# Minibinder interface with a Rathayibacter YdhG-like protein

The target is a YdhG-like domain-containing protein from Rathayibacter.

Target sequence: MTRLDASATAHVDRMQHPRREQIERVREAVLSADARLIESVKWNAPSYAIGEHLVTLRLRPGDRVEVILHRGVAARPDAVAPELDDPDGRLDWRAPDRAVRTLDSGEDPAVLVPLVRQWLAAVAPE

Starting binder: MTDEEREKRVLEAIDAVGTAMPLLSAKEQVELTMRYLRKLNSPRDAELFFELYGPQMDPSVLAEVVRRYREEQ

Folding the sequences together gives this model.
């Protein structure tokens, strides 16, 4: 029926996060980027996997809503950052295989769909 | 300590650990988790930590944390 994972919904609800409605739309946007994604709770937040976990939300501390692009838990010293469309410099690259996209309060999560689609095309090609 | 107070301590540790995890390698995740388990300094708190957070961990990281935790006991 819904691709939203019930345990992830319960987890977010228990947080009583002030941006709960934005988070729900973030979860929907991420899932819509690729039908292969499976949502679960990892690292205290909703996380999305195609085999390995490639997208994970960061919802603490405070009222933050951040989308983390990453490649599981493996160290990848030779990784090269894929070229993603980011004309406004919104991605904070912490390593070639790990980036953070912070959402502003009230920002429409639909902006995430092309980003996540490009990321997954690069790191999880069909 | 009441059950409620124990759960609060453990949930606070889980929150602190989880904040950074997706940006860390497996080795770094093991080290961070061990740091917080040592701060809890209580086998009973550690048991609750594993019950609540273990399912949210990478399986290989969990296995190594459990191994190291048991070795330190």
């Amino acid at each position: 029926m819904t691709r939203l994972d019930a345990s992830a919904t319960a987890h977010v609800d228990r947080m009583q996060h002030p941006r709960r409605e934005q988070i729900e739309r973030v979860r929907e946007a991420v899932l819509s980027a690729d039908a292969r994604l499976i949502e679960s709770v990892k690292w205290n937040a909703p996380s999305y996997a195609i085999g390995e976990h490639l997208v994970t939300l960061r919802l603490r501390p405070g009222d933050r809503v951040e989308v983390i692009l990453h490649r599981g838990v493996a160290a990848r010293p030779d990784a090269v950052a894929p070229e993603l469309d980011d004309p406004d410099g919104r991605l904070d690259w912490r390593a070639p295989d790990r980036a953070v996209r912070t959402l502003d309060s009230g920002e429409d999560p639909a902006v995430l769909v092309p980003l996540v689609r490009q990321w997954l095309a690069a790191v999880a090609p069909e | 300590m009441t059950d409620e107070e124990r759960e609060k301590r453990v949930l606070e540790a889980i929150d602190a650990v989880g904040t950074a995890m997706p940006l860390l390698s497996a080795k770094e995740q093991v080290e961070l988790t061990m740091r917080y388990l040592r701060k809890l300094n209580s086998p009973r708190d550690a048991e609750l930590f594993f019950e609540l957070y273990g399912p949210q961990m990478d399986p290989s990281v969990l296995a190594e944390v459990v191994r190291r935790y048991r070795e330190e006991q």

None of these binders has been made or assayed, so all structures and binding effects are computed predictions.

## Contacts around target Val73 and Asn44

Trial 1 makes the replacement A26V in binder helix 2 and is predicted to bind worse. Ala26 rests against target Val73, and their backbones share a hydrogen bond. Valine keeps the contact but loses the bond, perhaps because its branched side chain holds the backbones apart.

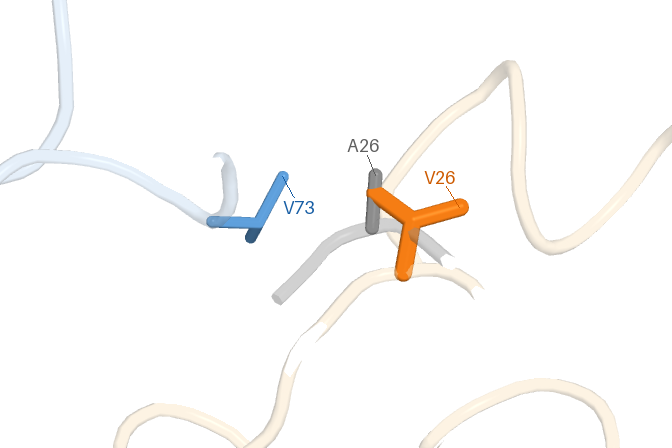
A26V beside target Val73, with the old side chain in gray, the new one in orange and the target in blue. Here and below, any dashes link polar atoms that lie close in one sampled model; only those that persist from model to model count as bonds in the text.

Trial 2 combines D15L and D58E, and the modelled interface deteriorates sharply. In helix 1, Asp15 hydrogen-bonds to target Asn44 and forms a salt bridge with target Arg60; leucine can do neither. Glu58, in a binder loop, gains a salt bridge to target Lys42, while binder Gln56 loses its backbone pairing with target Trp43. Either replacement could be responsible.

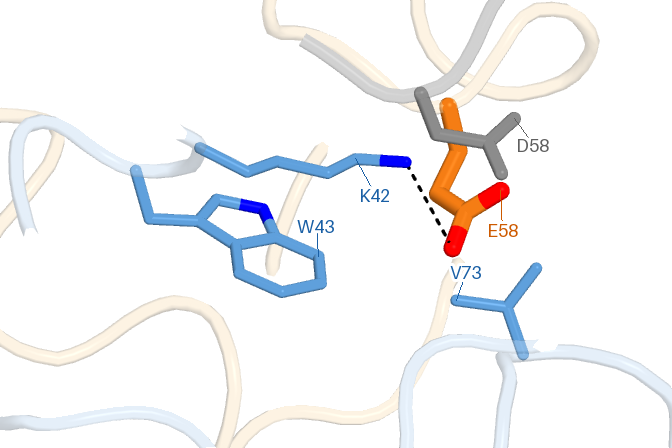
D58E with target Lys42, Trp43 and Val73.

In trial 3, D15Y with L23Y gives a far poorer predicted binder. Leu23, in helix 1, lies against Ile68, Arg94 and Val100 on the target's strands. Tyrosine may fit there badly, and position 15 loses its charge, but the variant's placement is too uncertain for contacts to explain the result.

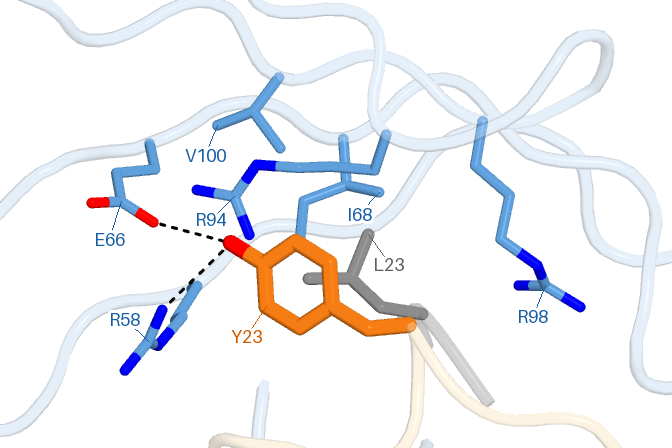
L23Y among target Arg58, Ile68, Arg94 and Val100.

Trial 4, I14Q with Q56T, comes out far behind in the prediction. Binder position 14 only grazes target Asn44, before and after. In helix 3, Thr56 keeps the backbone pairing with target Trp43 but lacks glutamine's hydrogen bond to the Asn44 backbone, plausibly because it is too short. Binder Asp15 also loses its bond to Asn44.

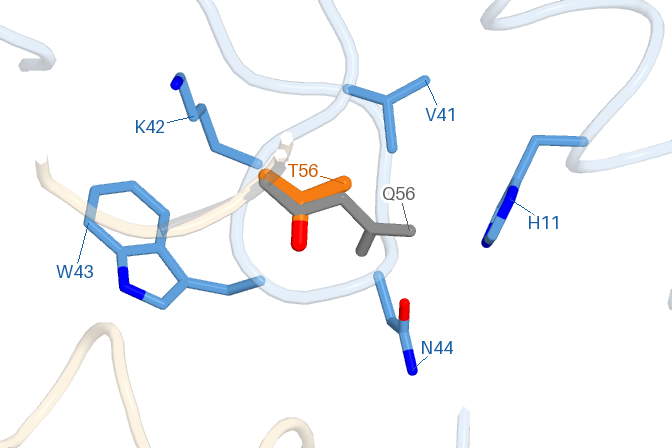
Q56T with target Val41, Lys42, Trp43 and Asn44.

Trial 5 pairs A20L with Q29R and is predicted to destabilize the complex. Leu20, like alanine, hardly reaches target Arg58. Arg29, in helix 2, settles against target Val73 but brings positive charge near target Arg98, a possible source of repulsion. Helix 3 also loses contacts. The starting design remains the parent sequence, the best so far, on which each trial is built and judged.

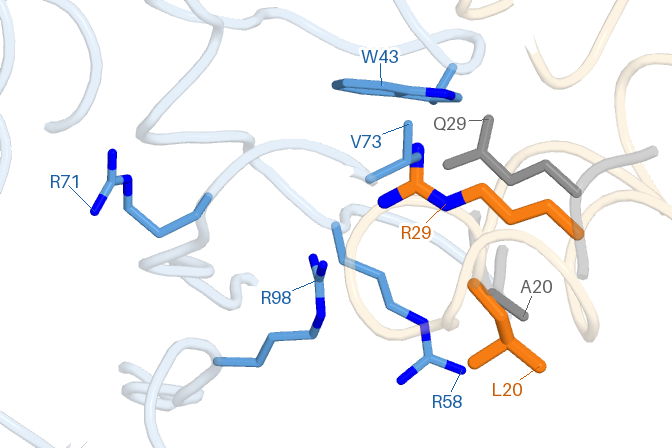
Q29R and A20L with target Arg58, Val73 and Arg98.

## Packing against target Trp43

Trial 6 pairs M21A with P59A and is predicted to stabilize the complex. Ala21, in helix 1, still meets target Trp43, suggesting that methionine's long, flexible chain is unnecessary. Position 59, in helix 4, has no consistent target contact in either form. The contacts do not reveal which replacement helps, and both enter the parent sequence.

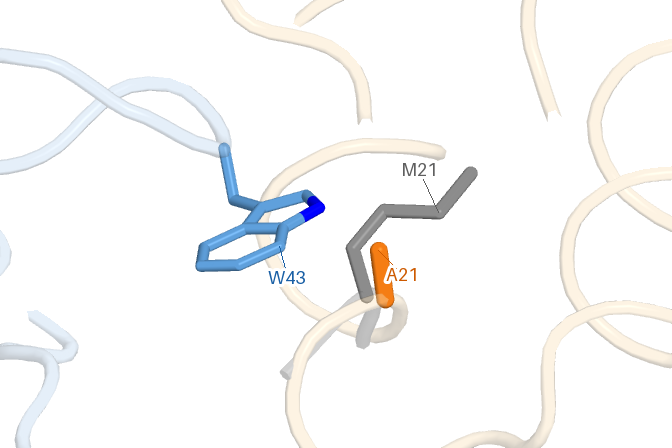
M21A beside target Trp43.

With Y53A, trial 7 is a poorer predicted binder. Tyr53 reaches from helix 3 to target Trp43, which alanine only brushes. Binder Ile14 and Val17 gain contact with the tryptophan while binder Pro22 loses it. This rearranged packing apparently cannot make up for the aromatic ring.

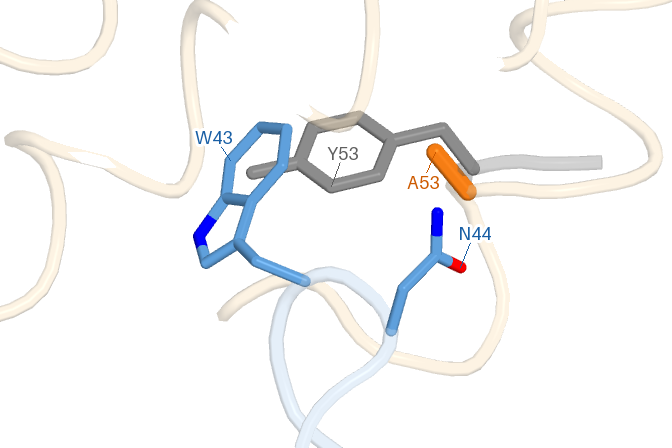
Y53A with target Trp43 and Asn44.

## Helix 1 and the end of helix 3

Trial 8 introduces D15N and Q56R and is predicted to bind much worse. Asparagine removes the negative charge facing target Arg60, and arginine adds positive charge where Gln56 meets target Lys42. Poorer charge matching is a reasonable guess, but the model finds no reliable binding position.

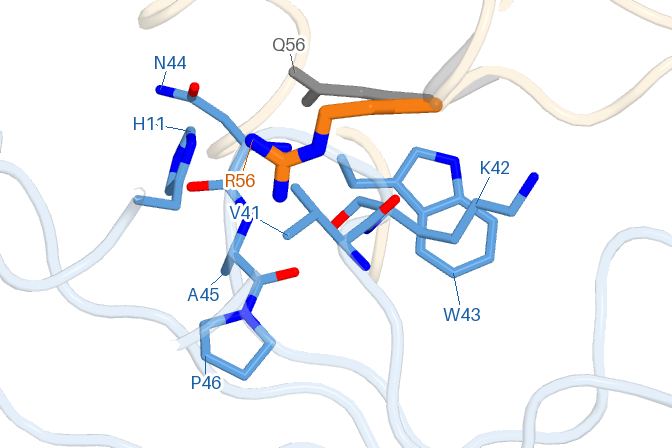
Q56R laid onto the earlier design's pose, with target Val41, Lys42, Trp43 and Asn44.

G18F and L23D, in trial 9, come out far behind in the prediction. Phenylalanine adds bulk where Gly18 skims target Trp43 and Asn44, and aspartate puts a charge where Leu23 meets the target's nonpolar Ile68 and Val100. Either could be costly, though no dependable pose is available to show how.

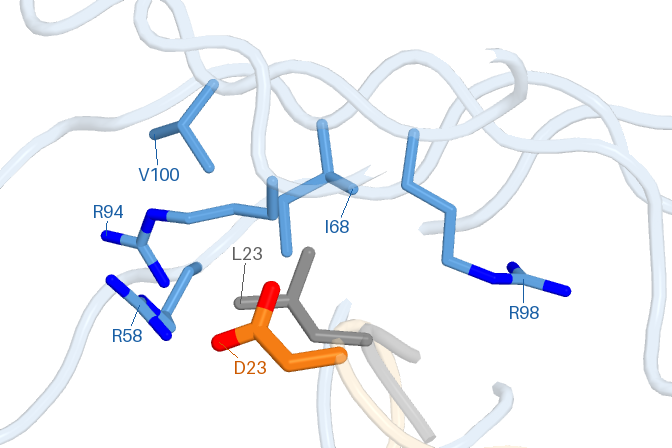
L23D laid onto the earlier design's pose, with target Ile68, Arg94 and Val100.

Trial 10 joins D15L to Q56V, and the modelled interface deteriorates greatly. Leu15 touches target Asn44 and Arg60 without aspartate's polar bonds. Val56 retains contact with target Lys42 but loses the hydrogen bonds to the Trp43 and Asn44 backbones. Nonpolar contact seems a weak substitute in this region.

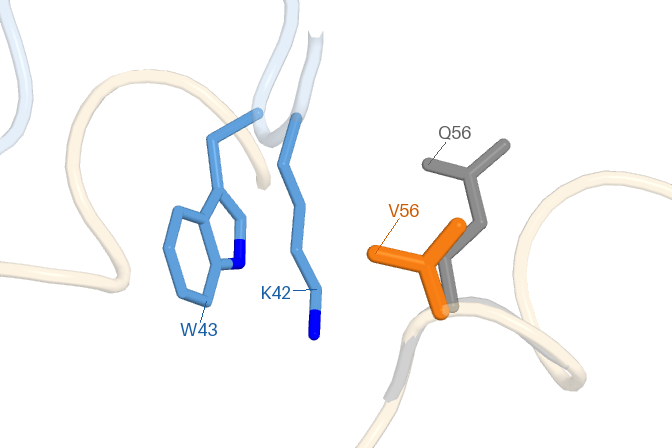
Q56V with target Lys42 and Trp43, the old binder laid onto the new pose.

Trial 11, D15K with Q29N, yields a much poorer predicted binder. Lys15 turns the salt bridge with target Arg60 into a close approach of like charges. Binder position 29 makes only marginal contact before and after, so repulsion is the likelier cause, although it is not tested alone.

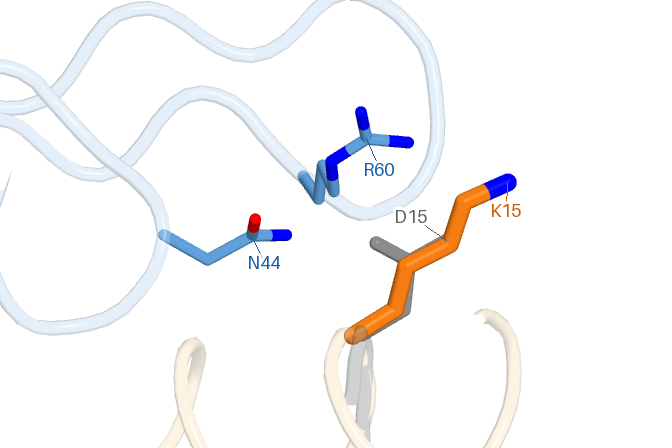
D15K with target Asn44 and Arg60.

In trial 12, I14V and L23Y are predicted to destabilize the complex severely. In the parent sequence Ile14 now leans on target Asn44, which the shorter valine scarcely reaches. Tyr23 keeps leucine's partners and adds a hydrogen bond to target Arg58. These contacts do not readily explain so large a loss.

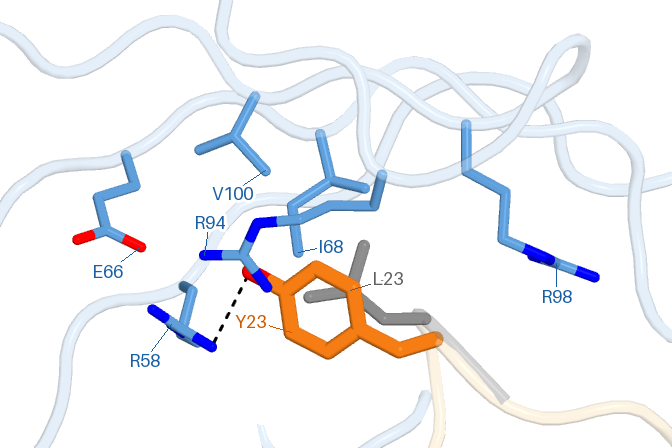
L23Y with target Arg58, Ile68, Arg94 and Val100.

Trial 13 carries A21W and D58Y and is predicted to bind far worse. Trp21 still meets target Trp43, while Tyr58 leaves target Val73 for Trp43 and Gly72. Binder Ile14, Thr19 and Gln56 lose packing contacts, which suggests that the added rings shift the binder. The parent sequence is still that of trial 6.

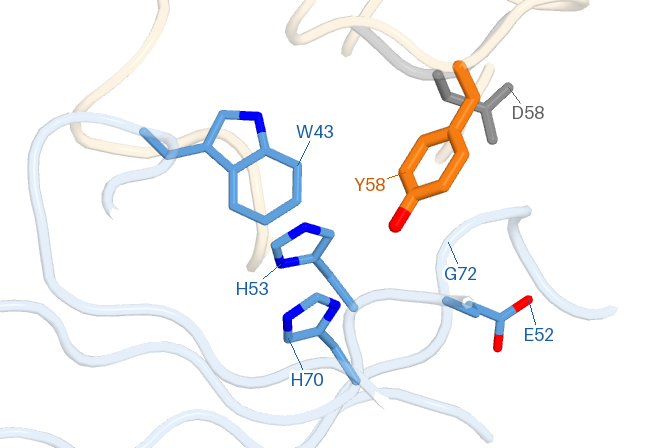
D58Y with target Trp43 and Gly72, the old binder laid onto the new pose.

## Helix 1 and the following loop

Trial 14, S25T, comes out ahead in the prediction. In the loop after helix 1, Ser25 only grazes target Val73, whereas threonine rests against target Ala75, probably through its extra methyl group. Hydrogen bonds also appear from binder Gln29 to target Trp43 and from the backbone of binder Met57 to target Lys42. Thr25 joins the parent sequence.

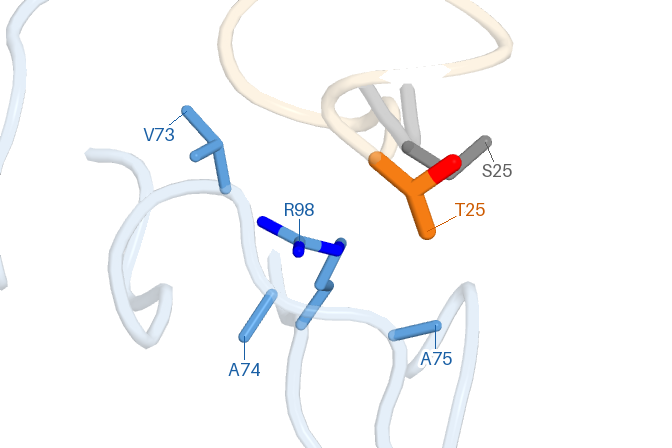
S25T with target Val73, Ala74, Ala75 and Arg98.

Trial 15, A21K, gives a far poorer predicted binder. Lysine still touches target Trp43, but the backbones of binder Thr19 and Pro22 lose hydrogen bonds to target Arg58 and His70, respectively. A long, charged side chain may keep helix 1 from seating closely on this arginine-rich surface. Ala21 stays.

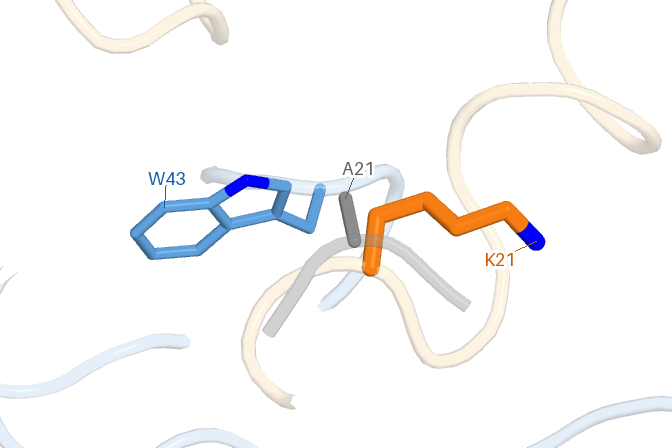
A21K beside target Trp43.

Trial 16 combines T19A and P55E, and the modelled interface improves. Ala19 keeps its packing and backbone hydrogen bond with target Arg58, and Glu55 keeps the backbone bond to target Lys42. Binder Asp15 loses its salt bridge with target Arg60, so the contacts do not explain the gain. Alanine may favor helix 1, or glutamate may suit the nearby positive charge. Both replacements are kept.

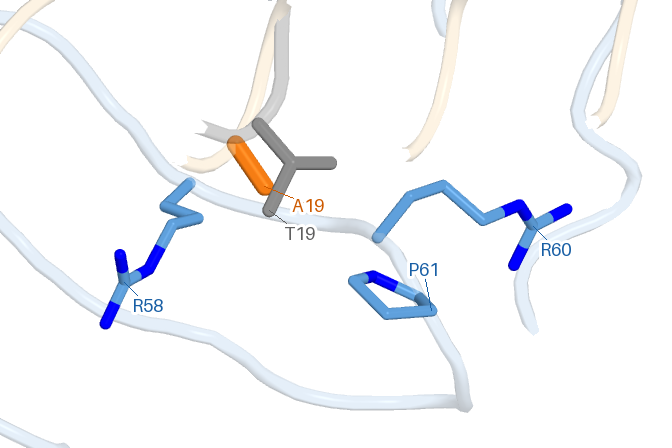
T19A with target Arg58, Arg60 and Pro61.

## The whole interface

The best design carries T19A, M21A, S25T, P55E and P59A, and is predicted to bind far better than the start, with a confidently modelled interface.

Final binder: MTDEEREKRVLEAIDAVGAAAPLLTAKEQVELTMRYLRKLNSPRDAELFFELYGEQMDASVLAEVVRRYREEQ

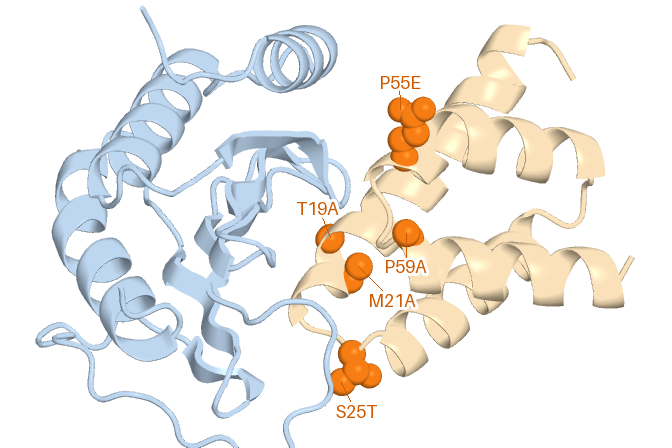
The final complex, with the target in pale blue, the binder in pale orange and side chains that differ from the start as orange spheres.

The predictions favor a binder that lays helix 1 closely against the target's strands. Binder Pro22 and Leu23 supply nonpolar packing around target Ile68, while the backbones of Ala19 and Pro22 bond to target Arg58, His70 and Arg98. Around target Trp43, they favor a small residue at binder position 21 and an aromatic one at 53. Against the target's Val73 loop, they favor threonine at 25 and alanine at 26.

Near target Asn44, the preferred binder residues are the hydrogen-bonding Asp15 and Gln56. Every variant that changes either of them, or Leu23, is predicted to bind far worse, though always with another replacement present. The final design does without Asp15's salt bridge, so that bond is not essential in the model.

The predictions disfavor positive charge at binder position 21 and, on the weaker evidence of paired replacements, at 15, 29 and 56. They also argue against tyrosine or aspartate at 23, and against extra bulk that costs backbone hydrogen bonds across the interface.